# Minibinder variants against a Flavobacteriales HEAT repeat protein

The target is a HEAT repeat domain-containing protein from Flavobacteriales.

Target sequence: MNIENLKEKYLNLTKTCAETDYTDKKSVRKNNSSVNEMYKIIELISKNDNSFEILKFAELLTVNENRTNLWVATHMLERLNVDKKTEQKALKIIKRVANENGTEAIGYKNWLTDYKLKIRT

Starting binder sequence: SLRAERDELREKVALAAEQHDLNLEQPIKNGAAAIKLKQIEEQLFEVTKRLVEVEGLPDDGGDD

All structures and outcomes here are computed predictions, and none is a measurement.

## The binder's two helices

The first variant carries I28G, early in helix 2, and predicted binding is reduced relative to the starting design, which serves as the baseline. Binder I28 rests against a hydrophobic patch formed by target L70, W71 and Y108. With glycine there, the binder cannot be placed reliably, probably because it loses the side chain that covers this patch and gains a more flexible backbone.

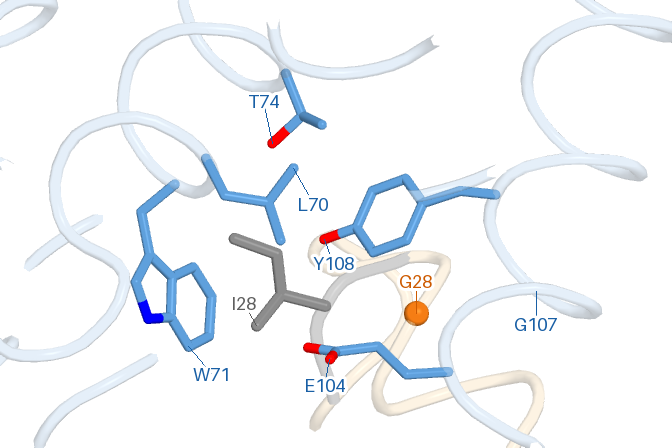
I28G near target L70, W71 and Y108, with the old side chain in gray, the new residue in orange and target residues in blue. Each close-up shows one of several predicted models, with close polar atoms joined by dashes; some don't hold up in repeat predictions, and the text doesn't count them.

A34S, further along helix 2, also reduces predicted binding. The baseline's alanine touches target T103, whereas the serine variant has no dependable docking position. Serine adds only a hydroxyl, so the cost may come from crowding a polar group into a close contact, or from its weaker preference for a helix.

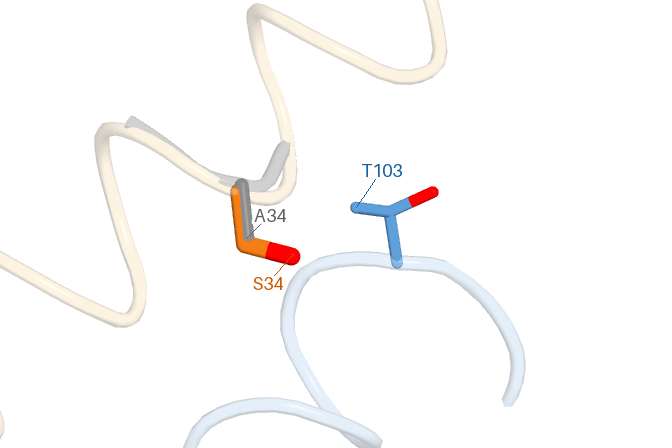
A34S beside target T103, with the variant laid onto the baseline's pose.

With P27G, at the start of helix 2, predicted binding is greatly reduced. Binder P27 only grazes target Y108, yet without it the arrangement of the complex becomes uncertain. So light a contact hardly explains the loss. Proline restricts the backbone while glycine frees it, which suggests that rigidity here helps position the neighbouring binder I28.

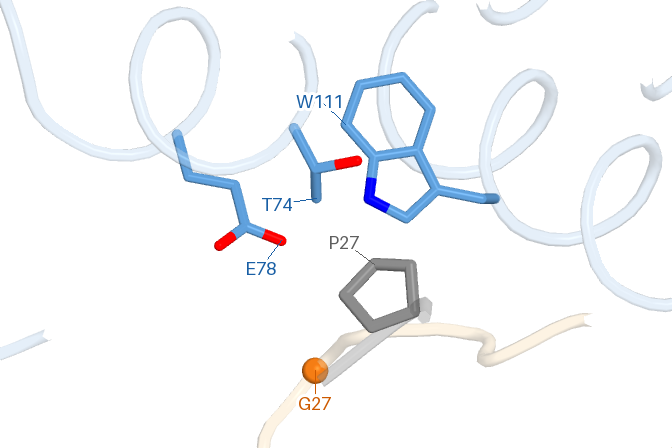
P27G overlaid on the baseline's pose, with target T74, E78 and W111.

Predicted binding is reduced by Q19M in helix 1. Binder Q19 lies against target Y22 and V28, and the methionine variant settles into no clear binding mode. Methionine is similar in length and might seem suited to these aromatic and aliphatic neighbours. The polar amide may matter, although the contacts show no hydrogen bond to the target that would explain why.

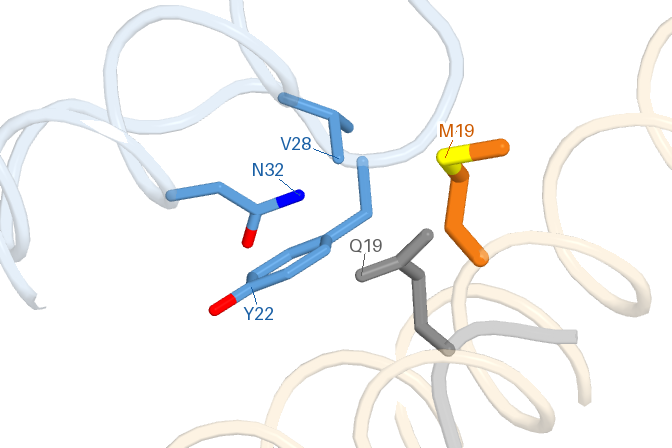
Q19M among target Y22, V28 and N32.

A33R, in helix 2, brings a large reduction in predicted binding. The methyl group of binder A33 meets target Y22, and with arginine in its place the binder has no well-defined position. The likely reason is space: where alanine reaches the target, there may be little room for a long, charged side chain.

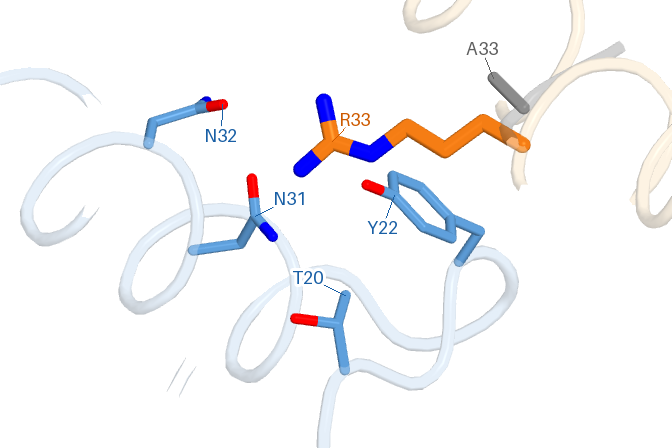
A33R laid onto the baseline's pose, near target T20, Y22, N31 and N32.

The helix 2 edit K38L reduces predicted binding. Binder K38 has no consistent partner on the target, yet the leucine variant's placement is unreliable. The contacts do not explain this, though the loss of a positive charge could act indirectly.

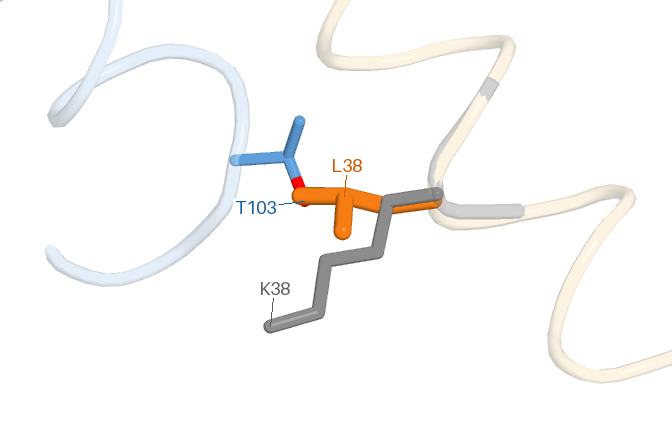
K38L and target T103, with the variant superimposed on the baseline's pose.

For K12I, in helix 1, predicted binding is sharply reduced. Binder K12 leans on target T23, and the isoleucine variant yields no trustworthy complex. Lysine offers a long, flexible chain whose charged tip can stay in water. A shorter, branched hydrocarbon may lack either the reach or the polarity this site favors.

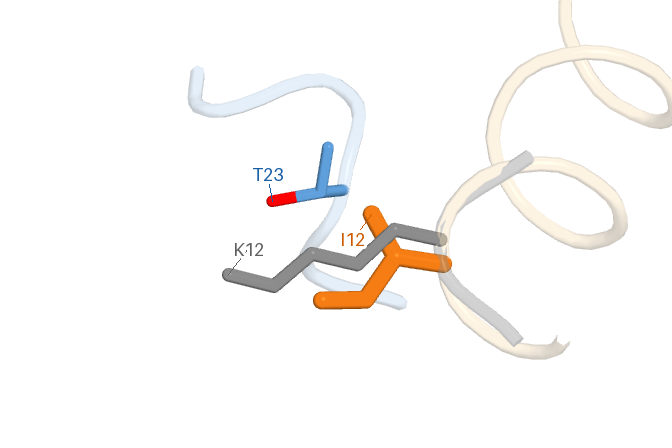
K12I next to target T23, shown on the baseline's pose.

## The loop ahead of helix 2

Q26E changes the binder's loop, and predicted binding is reduced. Binder Q26 brushes target Y39, while the glutamate variant leaves the docking unresolved. The two side chains are nearly the same shape, which points to the added negative charge, or the lost hydrogen bond donor, as the cause.

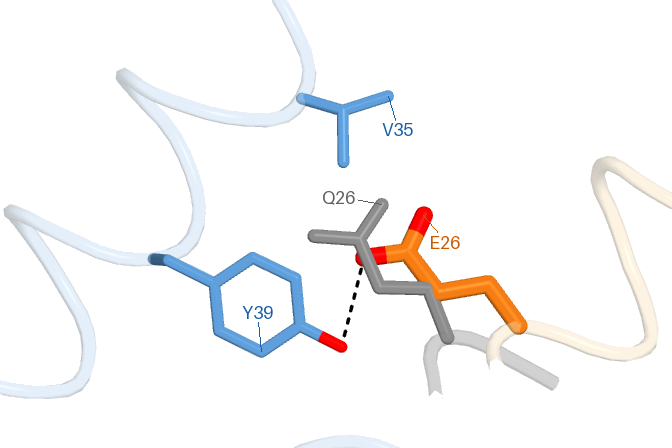
Q26E near target V35 and Y39.

One position earlier in the loop, E25R improves predicted binding and is carried into a new baseline. Neither glutamate nor arginine at binder position 25 keeps a contact with the target, so direct interactions do not account for the gain. Together with Q26E, the result hints that a less negative loop suits this surface, perhaps through longer-range electrostatics.

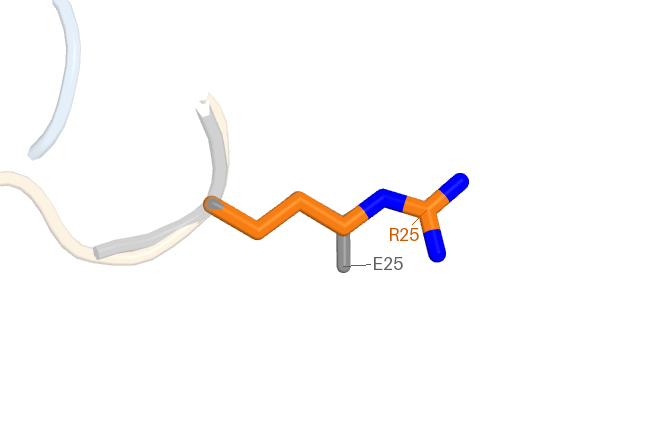
E25R with the old binder laid onto the new pose and no target residue close enough to draw.

## Facing the target loop around Y22 and T23

Adding K36Q in helix 2 improves predicted binding over the E25R baseline, and the edit is kept. Binder K36 sits against target Y22 and T23. Glutamine gives up the T23 contact, stays against Y22 and forms hydrogen bonds to the backbone of target T20 and Y22. Loops often leave backbone groups available, and an amide that both donates and accepts hydrogen bonds is a good match for them, which plausibly explains the gain.

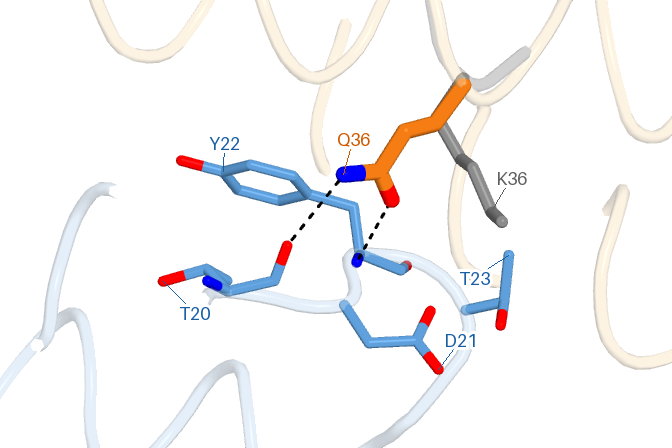
K36Q against target T20, D21, Y22 and T23.

Predicted binding is improved by I40V, a turn further along helix 2, making the baseline E25R/K36Q/I40V. Binder I40 touches target T23 in the starting design but no longer does so steadily in E25R/K36Q. Valine regains that contact. It keeps the branched, nonpolar shape with one carbon fewer, and may fit more easily beside the target loop.

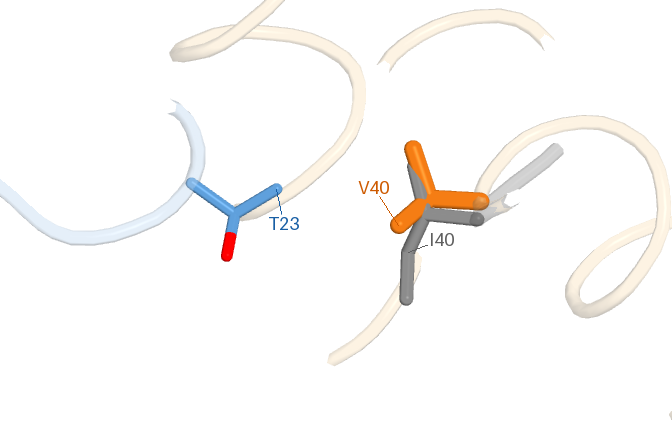
I40V beside target T23.

L15A, in helix 1, greatly reduces predicted binding. Binder L15 spans target T23 and K25, whereas alanine reaches only T23 and the binder docks differently. Leucine is long enough to meet the hydrocarbon portion of a lysine, and that reach probably helps hold helix 1 in position on the target.

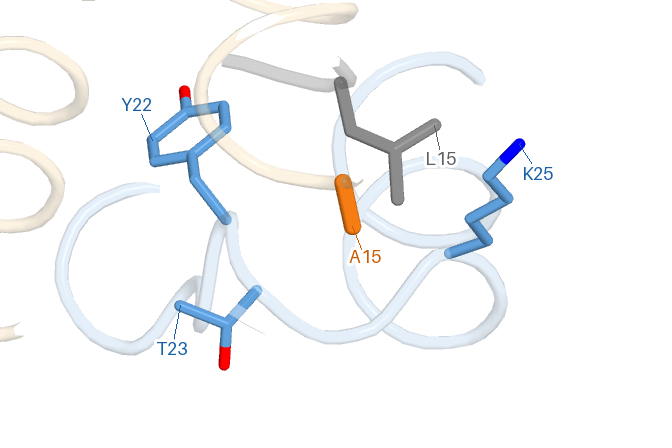
L15A with target Y22, T23 and K25.

## Along helix 2 and the adjoining loop

With P27A at the head of helix 2, predicted binding is reduced. In this baseline, binder P27 nestles against target G107 and Y108. Alanine makes no lasting contact, and the binding mode shifts. Since neither glycine nor alanine substitutes for proline, the ring seems to matter, as a backbone restraint, a contact surface or both.

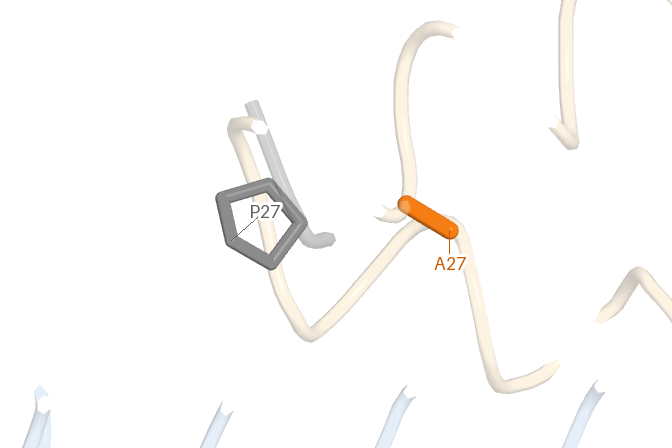
P27A with the old binder laid onto the new pose, where no target residue is near enough to show.

Q36I, in helix 2, leaves predicted binding much reduced. Binder Q36 touches target Y22 and hydrogen bonds to the backbone of T20 and Y22, but the isoleucine variant finds no convincing fit. Its side chain cannot form those bonds. With lysine also ranking below glutamine, the position appears to favor a neutral polar group of suitable reach.

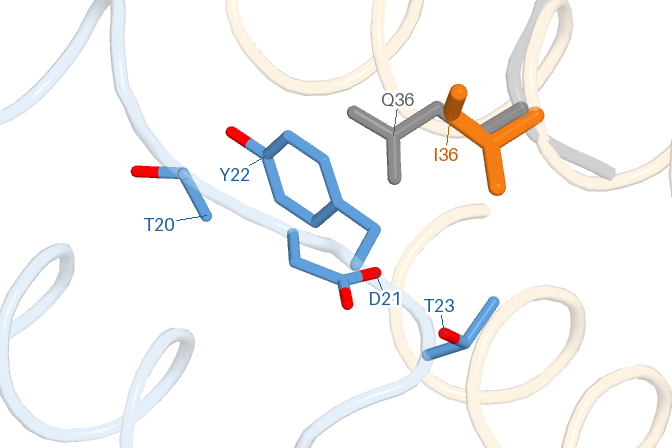
Q36I facing target T20, D21, Y22 and T23.

The variant with V40H in helix 2 shows reduced predicted binding. Histidine touches target T23 just as valine does, so the contacts alone do not separate them. Valine outranks both isoleucine and histidine, which is consistent with a preference for a compact side chain at binder position 40.

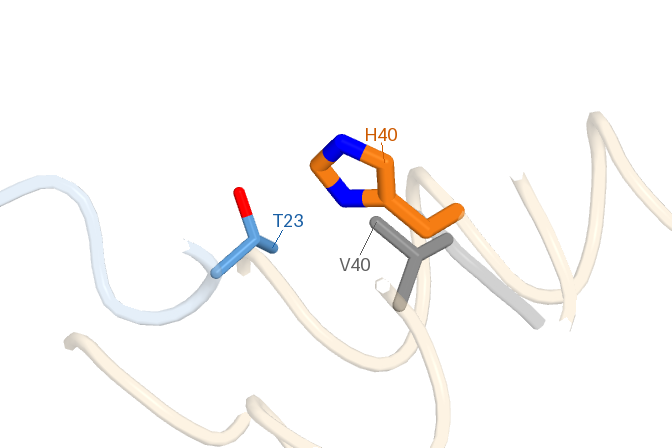
V40H next to target T23.

Predicted binding is strongly reduced by N30V in the first turn of helix 2. Binder N30 makes only glancing contact with target T103, yet the valine variant cannot be docked with any certainty. That contact explains little. Valine's branching may disturb the start of the helix, or the asparagine amide may support the binder's local structure.

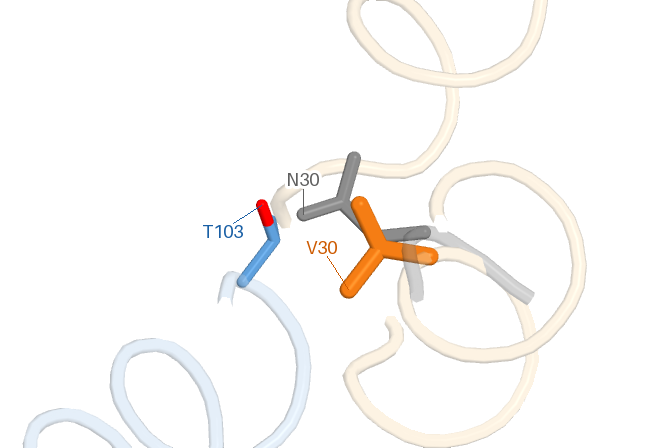
N30V near target T103.

Q26N shortens a side chain in the binder's loop, and predicted binding is improved, so the edit joins the baseline. Here both glutamine and asparagine touch target W71, and the differences appear elsewhere. Binder P27 gains target W111 and binder I28 gains target R67 and T74, while binder A34 loses target T103 and binder V40 loses target T23. The shorter amide, uncharged unlike the earlier glutamate, may let the start of helix 2 sit more snugly, outweighing the contacts lost further along.

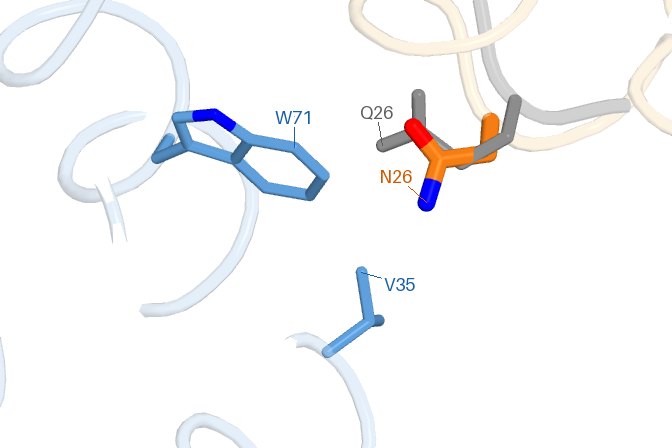
Q26N with target V35 and W71.

## The assembled interface

The best design overall is E25R/Q26N/K36Q/I40V. Its predicted binding is greatly improved over the starting design, and its interface is modelled with confidence.

Final binder sequence: SLRAERDELREKVALAAEQHDLNLRNPIKNGAAAIQLKQVEEQLFEVTKRLVEVEGLPDDGGDD

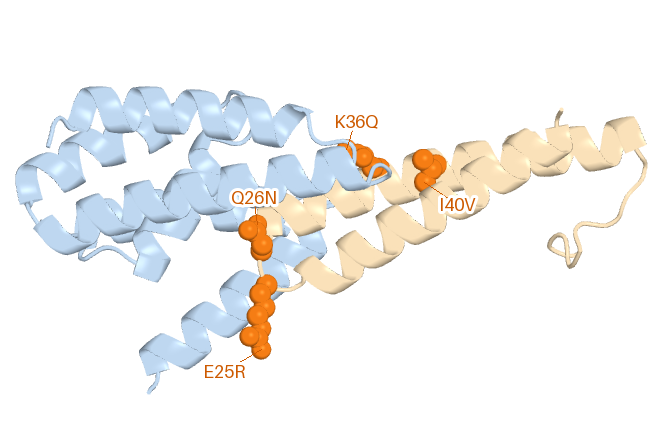
The whole final complex, with the target in pale blue, the binder in pale orange and the side chains of E25R/Q26N/K36Q/I40V as orange spheres.

## What the target wants from a binder

The predictions favor a binder that engages two areas. On the target's largely helical, hydrophobic patch, they favor a rigid proline followed by a substantial nonpolar side chain: binder P27 meets target G107, Y108 and W111, and binder I28 covers target R67, L70, W71, T74 and Y108. Just ahead of them, a short neutral amide ranks best at binder position 26, and arginine outranks glutamate at 25. Binder K29 touches target W71 and hydrogen bonds to target N31 and N32, while binder I35 meets target T103 and E104, though no variant tests either position.

At the target loop from T20 to T23, the predictions favor glutamine at binder position 36, where it can bond to the backbone. Binder Q19, A32 and A33 gather around target Y22, with glutamine preferred to methionine at 19 and a small residue preferred at 33. Binder K12 and L15 provide the reach to target T23, and leucine extends to target K25. Compact valine ranks best at binder position 40, although its direct contact is absent from the final complex.

The predictions disfavor trimming binder P27, I28 or L15, adding bulk at 33 or 40, and placing serine at 34 or a negative charge at 26. They also disfavor every tested replacement of a polar binder residue with a hydrophobic one, at positions 12, 19, 30, 36 and 38, even where the original side chain has little contact with the target.